# Substitutions in a minibinder against a fungal glycopeptide

The target is Glycopeptide, from Agaricomycetes incertae sedis.

Target sequence: MISKLSIVFLAAALLVNAETHTVTFNNKCGRGTPYLRSQTGEVLSTGGAWTSNGPALGLIAYLQTGNCGNNGEECTLVEATLENGKSAADISLIPPHEFSVASGFGYYDGCDGAGTDCTNANCPKAYRKPGDNFAIVGCSANNVNLTITFCD

Starting binder sequence: DEENDFDLEQLEEFKRFVRFRRLRYFYDSLRRKAKKRGNDEELEEMLKDLEKFMKKFEKNPEDTESKFEEVEEMMLELLQ

Folding the sequences together gives this model.
Amino acid sequence: MISKLSIVFLAAALLVNAETHTVTFNNKCGRGTPYLRSQTGEVLSTGGAWTSNGPALGLIAYLQTGNCGNNGEECTLVEATLENGKSAADISLIPPHEFSVASGFGYYDGCDGAGTDCTNANCPKAYRKPGDNFAIVGCSANNVNLTITFCD
Amino acid sequence: DEENDFDLEQLEEFKRFVRFRRLRYFYDSLRRKAKKRGNDEELEEMLKDLEKFMKKFEKNPEDTESKFEEVEEMMLELLQ
């Protein structure tokens, strides 16, 4: 009797291990294409909601208006890792990145209200040098989601 | 805004990803520049040194931490 117990245990284990994170975009610029890229450079989204299977390590996002490189060069960069217990995100203006459009991020479905919004080139909350770790906003909530906003 | 009670020490993996991503992108930029110039022996040697550093970082990030700031400062100067 391969029991109903064995099947229930396997199904329950899969449900307990289902870590997901959704990234959404809110582009208020009236132009441009949002990009979400993986740690390896794969395009995960060009504006639609994207949901991970498990941790989403080393994400980048930017608004392509014609001047960005594929890795967000010459543009304001959002960097994010979404991982249960230790999610983190920042805005980076460290070369080769530079301010392009107002860009921000906010957590939701956990750590609601935590985030950063950089509205101009002199944003005090962004990385400008590698050691500017005050720019990082962390979140320890499970399955937390992230909204990335442009021109807000 | 909610106060962040997150322990920044738990962010070591995130900081490593961020640092390595920047180093990789900077290296790729310099390599494209070196190909355009051609025959820039000093730049090619610098690129070889950066490759060695990146491989060392991938293997043993903790062993490279003290030197990483120096490398990042050099990269920022070269981008200007």

All structures and binding changes described here are computed predictions, and none has been checked by experiment.

## R21A

In the starting design, which is the first reference, binder R21 on helix 1 hydrogen-bonds to the backbone of target G58 and rests against target I60. With alanine there, predicted affinity decreases.

The candidate has no reliably modelled position on the target. Alanine probably lacks both the reach and the hydrogen-bond donors that this position needs, and R21 stays.

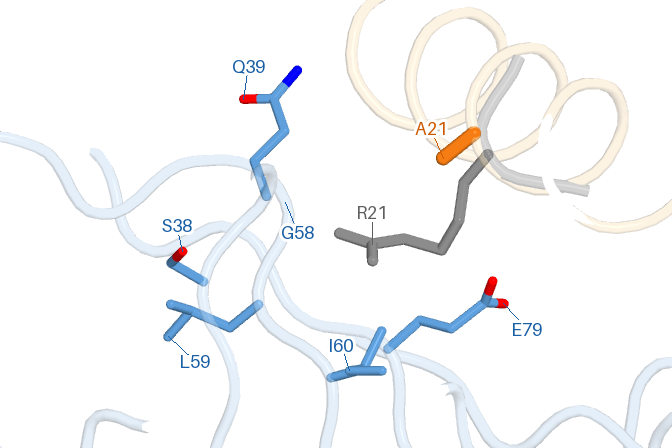
Binder R21A laid onto the reference pose near target G58, I60 and E79, with the old side chain gray, the new one orange and target residues blue. Throughout, dashed lines are the polar contacts of just the one model drawn; a bond that most other predictions lack is treated as absent in the text.

## E2D

Binder E2, in the N-terminal loop, has no lasting contact with the target. Shortening it to aspartate is predicted to be neutral.

D2 finds no partner either, and keeping the same charge away from the interface presumably changes little. The reference is unchanged.

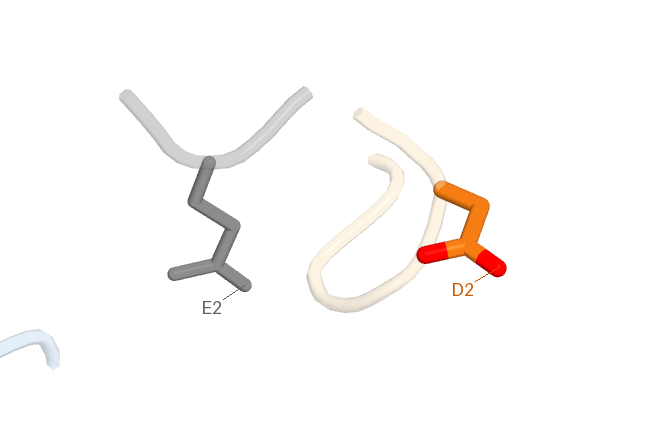
Binder E2D, with the old binder laid onto the new pose and no target residue close enough to draw.

## Y25Q

Binder Y25, on helix 1, lies against target N71. The candidate with glutamine here comes out ahead in the prediction.

Q25 hydrogen-bonds to the backbone of target N71 and to target E73 and H97, while touching E73 and P96. A flexible amide that both donates and accepts hydrogen bonds seems to suit these largely polar loops better than an aromatic ring. Y25Q is carried forward.

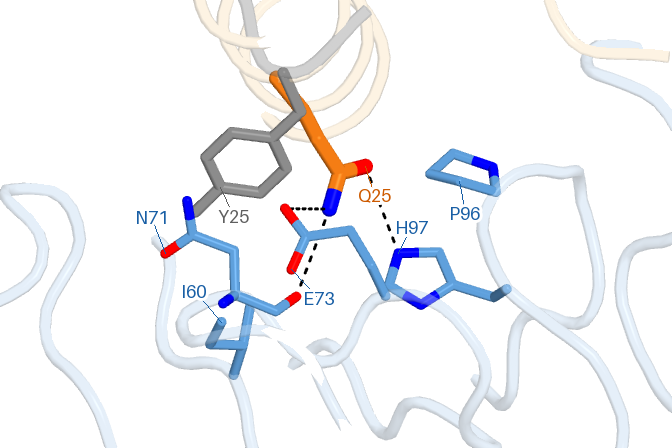
Binder Y25Q among target N71, E73, P96 and H97.

## E3W

Binder E3, in the N-terminal loop, only grazes target G138. When it becomes tryptophan, computed binding goes down.

W3 makes no persistent contact with the target, and the contacts do not explain the loss. The reference keeps E3.

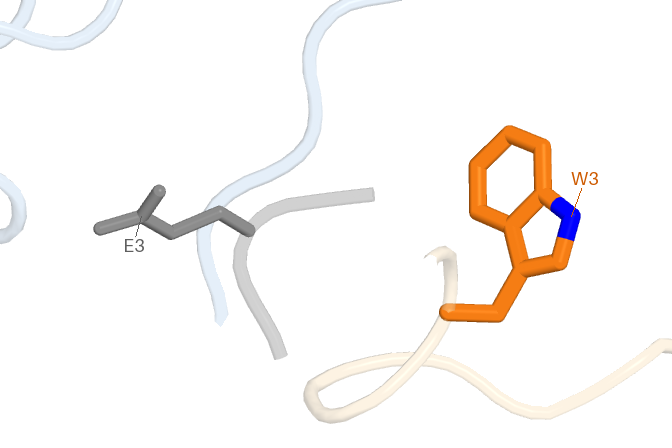
Binder E3W, with the old binder laid onto the new pose and no target residue within drawing range.

## Q10M/R21A

This candidate changes two helix 1 residues. In the reference, binder Q10 touches target K86, and binder R21 now forms a salt bridge with target E79. The pair is predicted to be strongly deleterious.

No dependable bound arrangement emerges. Losing the salt bridge is a plausible cause, since R21A alone also lowers predicted affinity, but the effect of Q10M cannot be separated out. Neither is kept.

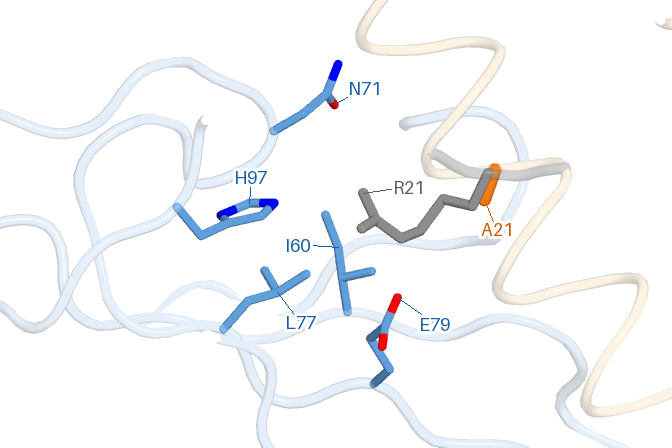
Binder R21A from Q10M/R21A, laid onto the reference pose near target I60, L77, E79 and H97.

## E72W

Binder E72, on helix 3, sits against target P130. Tryptophan at this position makes predicted affinity decrease sharply.

The modelled complex is too uncertain to give new contacts. Aromatic rings often stack well on proline, but here the bulk may not fit, or the lost negative charge may matter. E72 stays.

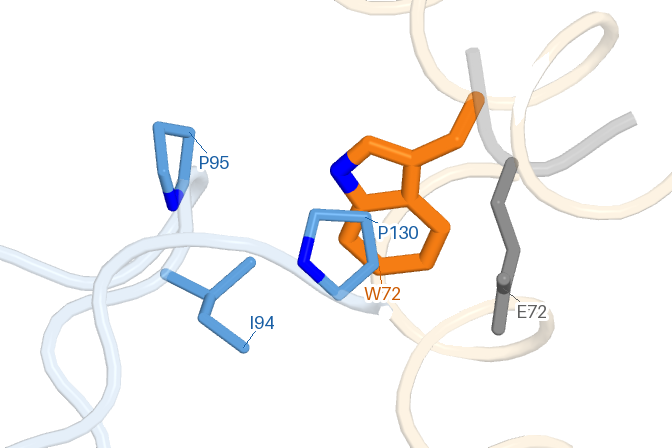
Binder E72W beside target I94, P95 and P130.

## F14A

Binder F14, on helix 1, nestles against target A80, T81, A88, A89 and D90 in the strands, and against loop residue I136. Cut back to alanine, it leaves the candidate far behind in the prediction.

The binder can no longer be placed with confidence. The ring likely acts as an anchor, filling space above small target side chains that a methyl group leaves empty. F14 is retained.

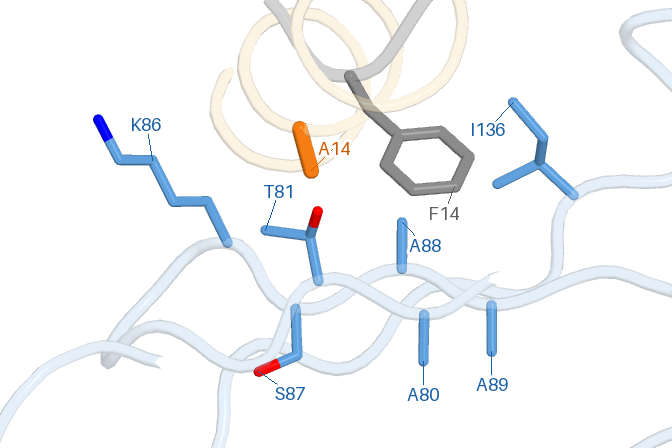
Binder F14A with target A80, T81, A88, A89 and I136.

## E72F

Binder E72, the helix 3 neighbour of target P130, now becomes phenylalanine. Computed binding goes down steeply.

As with tryptophan, there is no trustworthy pose. Both substitutions add a ring and remove a charge, so they cannot tell us which change does the harm. The reference stands.

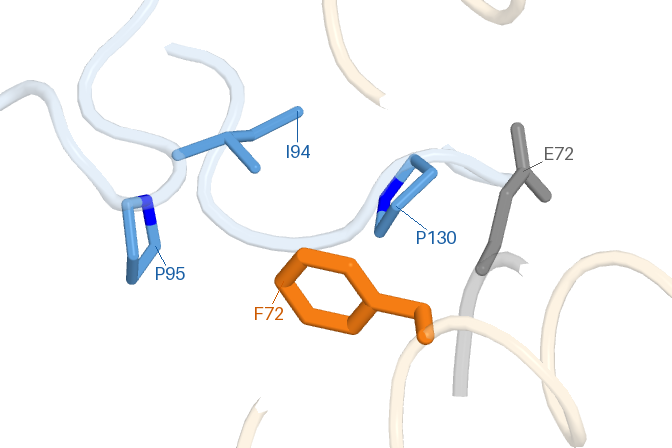
Binder E72F beside target I94, P95 and P130.

## R22H

Binder R22, on helix 1, forms a salt bridge with target E79 and leans on target I94. Histidine here is predicted to be highly deleterious.

H22 still touches I94, but the salt bridge is gone. Binder V18 also trades target E79 for Y127, and binder Q25 loses target E73. Histidine is shorter and mostly uncharged, so it probably cannot replace arginine opposite the acid. R22 stays.

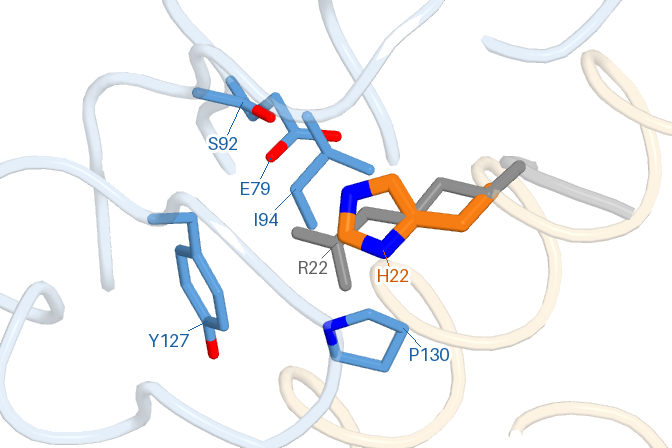
Binder R22H near target E79, I94 and Y127.

## K15I

Binder K15, on helix 1, touches target N133. With isoleucine in its place, predicted affinity increases.

I15 keeps that contact and adds target I136. Elsewhere, binder F14 gains contact with target E79, and binder R21 hydrogen-bonds to target H97. The branched side chain plausibly extends the nonpolar cluster around I136. K15I joins Y25Q in the reference.

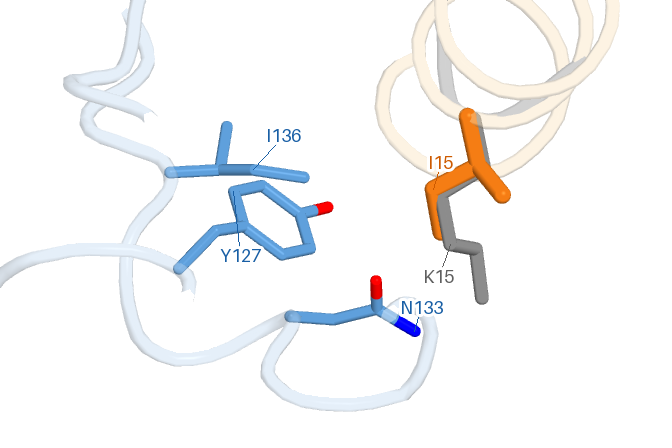
Binder K15I with target Y127, N133 and I136.

## V18K

Binder V18, on helix 1, rests against target E79. The lysine candidate comes out behind in the prediction.

K18 still touches E79, and adds a salt bridge to target D90 and a hydrogen bond to target Y127. However, binder R22 loses its E79 salt bridge and Y127 contact, and binder I15 loses target N133. The lysine may compete with R22, which shows why new contacts must be weighed against those they displace. V18 is retained.

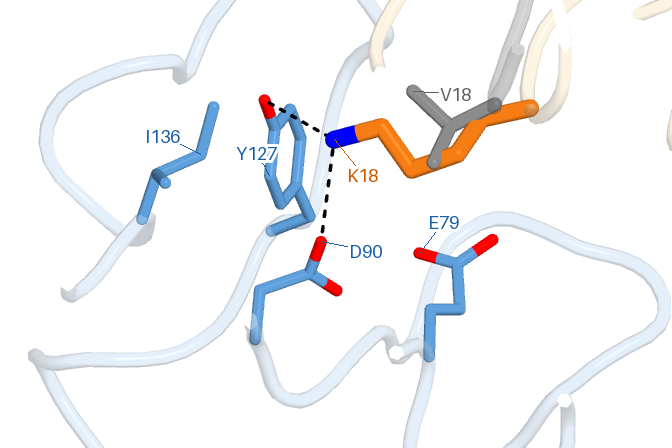
Binder V18K among target E79, D90, Y127 and I136.

## F17I/L79Y

Binder F17, on helix 1, contacts target Q39 and L57, while binder L79, on helix 3, contacts target P95. When they become isoleucine and tyrosine, computed binding goes up.

I17 touches only L57, and Y79 covers both target P95 and P96. Binder R21 gives up its hydrogen bond to target H97. A ring against consecutive prolines could explain the gain, as could a better fit of the smaller residue at 17, but neither substitution is tested alone. Both enter the reference.

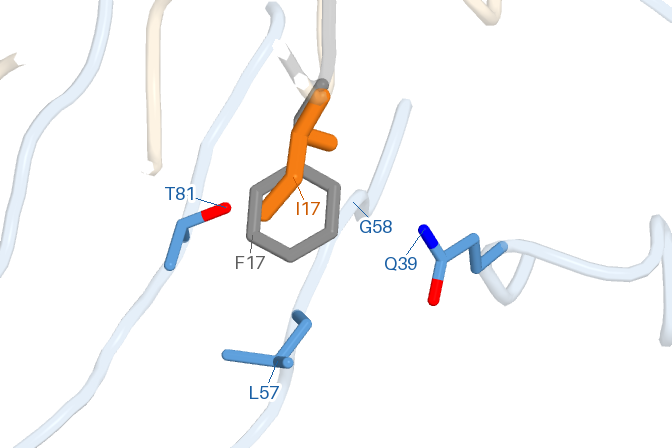
Binder F17I from F17I/L79Y, near target Q39, L57, G58 and T81.

## R21A on the updated reference

Binder R21 forms a salt bridge with target E79 in this reference. Alanine here causes a large decrease in predicted affinity.

A21 has no stable partner, and binder F14 loses target E79, A80 and D90. Gains elsewhere, including a salt bridge from binder R32 to target E73, do not compensate. The arginine may therefore help seat helix 1 as a whole, and it stays.

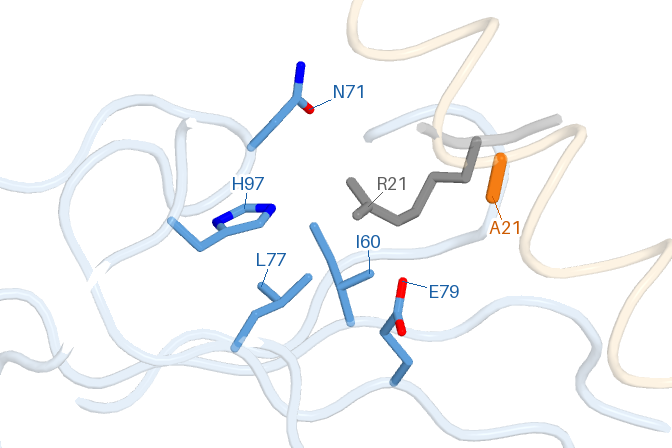
Binder R21A facing target I60, N71, L77, E79 and H97.

## R24Y

Binder R24, on helix 1, hydrogen-bonds to the backbone of target Q39. With tyrosine there, the candidate falls far behind in the prediction.

Y24 makes no consistent contact. Binder R21 leaves target E79 for the backbone of target S38 and Q39, and binder Q25 loses target E73. The cost may come from this rearrangement as much as from the lost hydrogen bond. R24 is retained.

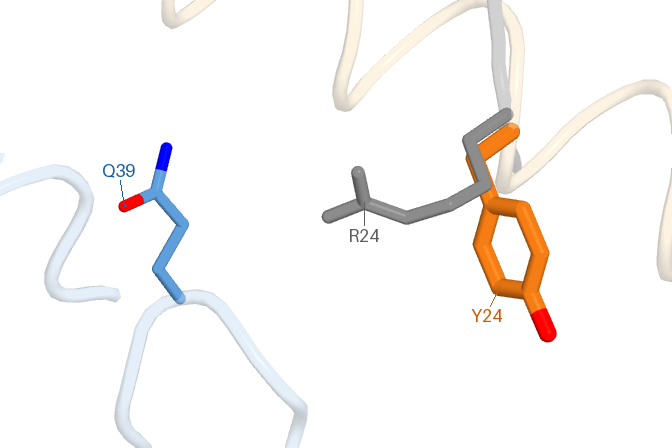
Binder R24Y beside target Q39.

## I15Q/R21A

Binder I15 touches target N133 and I136, and binder R21 pairs with target E79. Replacing them with glutamine and alanine is predicted to be strongly deleterious.

Q15 keeps only N133, and A21 just brushes target G58. The binder shifts on the target, and its F14 loses target E79, A80 and A89. R21A alone gives a large loss too, so it could account for the result without I15Q. Neither is kept.

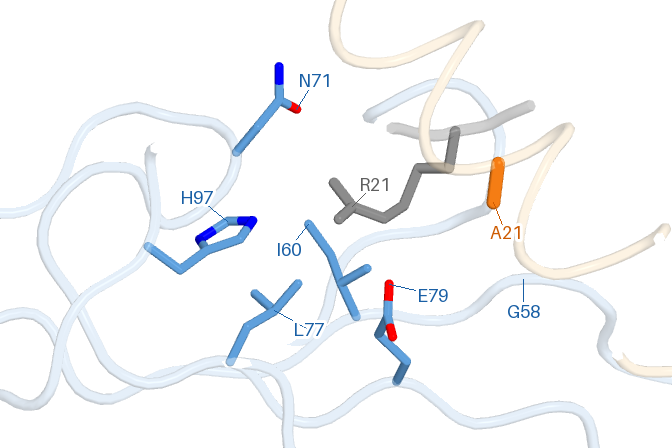
Binder R21A from I15Q/R21A, near target G58, I60, E79 and H97.

## I15Q/R24Y

Here glutamine replaces binder I15, which contacts target N133 and I136, and tyrosine replaces binder R24, which bonds to the backbone of target Q39. Computed binding goes down.

Q15 hydrogen-bonds to N133 but no longer touches I136, while Y24 lies against target T40 and bonds to its backbone. The loss is smaller than with R24Y alone, perhaps because the tyrosine finds a partner and binder R21 keeps its salt bridge. The effect of a substitution thus seems to depend on its companions. The reference is unchanged.

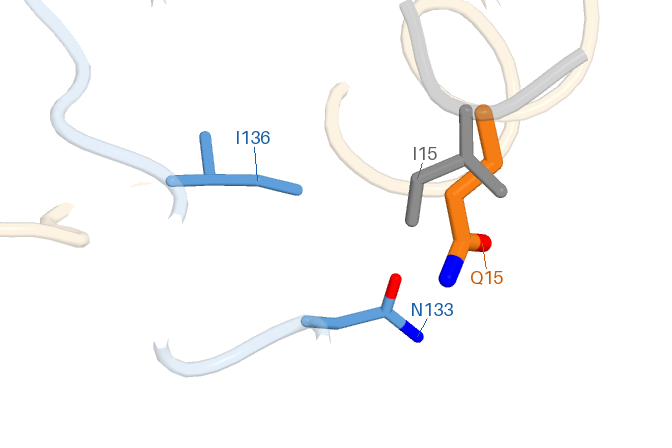
Binder I15Q from I15Q/R24Y, with target N133 and I136.

## The final design: K15I/F17I/Y25Q/L79Y

The best design carries these four substitutions. It comes out far ahead of the start in the prediction, and its interface is modelled with confidence.

Final binder sequence: DEENDFDLEQLEEFIRIVRFRRLRQFYDSLRRKAKKRGNDEELEEMLKDLEKFMKKFEKNPEDTESKFEEVEEMMLELYQ

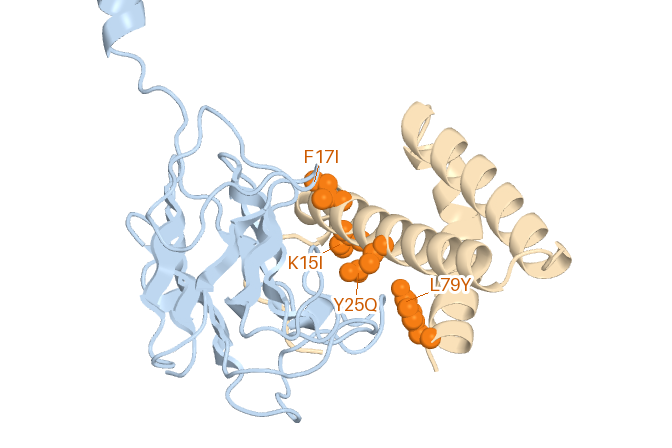
The final complex, with the target pale blue, the binder pale orange and the side chains of K15I/F17I/Y25Q/L79Y as orange spheres.

## What this target wants from a binder

The predictions favor a helix with a large hydrophobic anchor, binder F14, set on the target's strands. Around it, nonpolar binder L11 and I15 cover target I136, and binder I17 meets target L57. Further along, they favor arginines at binder 21 and 22 to pair with target E79, with a small uncharged V18 alongside. Binder R24 reaches the backbone of target Q39, and an amide at binder 25 suits target N71, E73 and H97. On helix 3, binder E72 and L76 meet target P130, and binder Y79, favored together with I17, lies on target P95 and P96.

The predictions argue against trimming binder F14 or R21 to alanine, replacing R22 with histidine, adding lysine at 18, or placing the tested aromatics at 3, 24 or 72. Above all, they disfavor gaining new contacts at the expense of either salt bridge to target E79.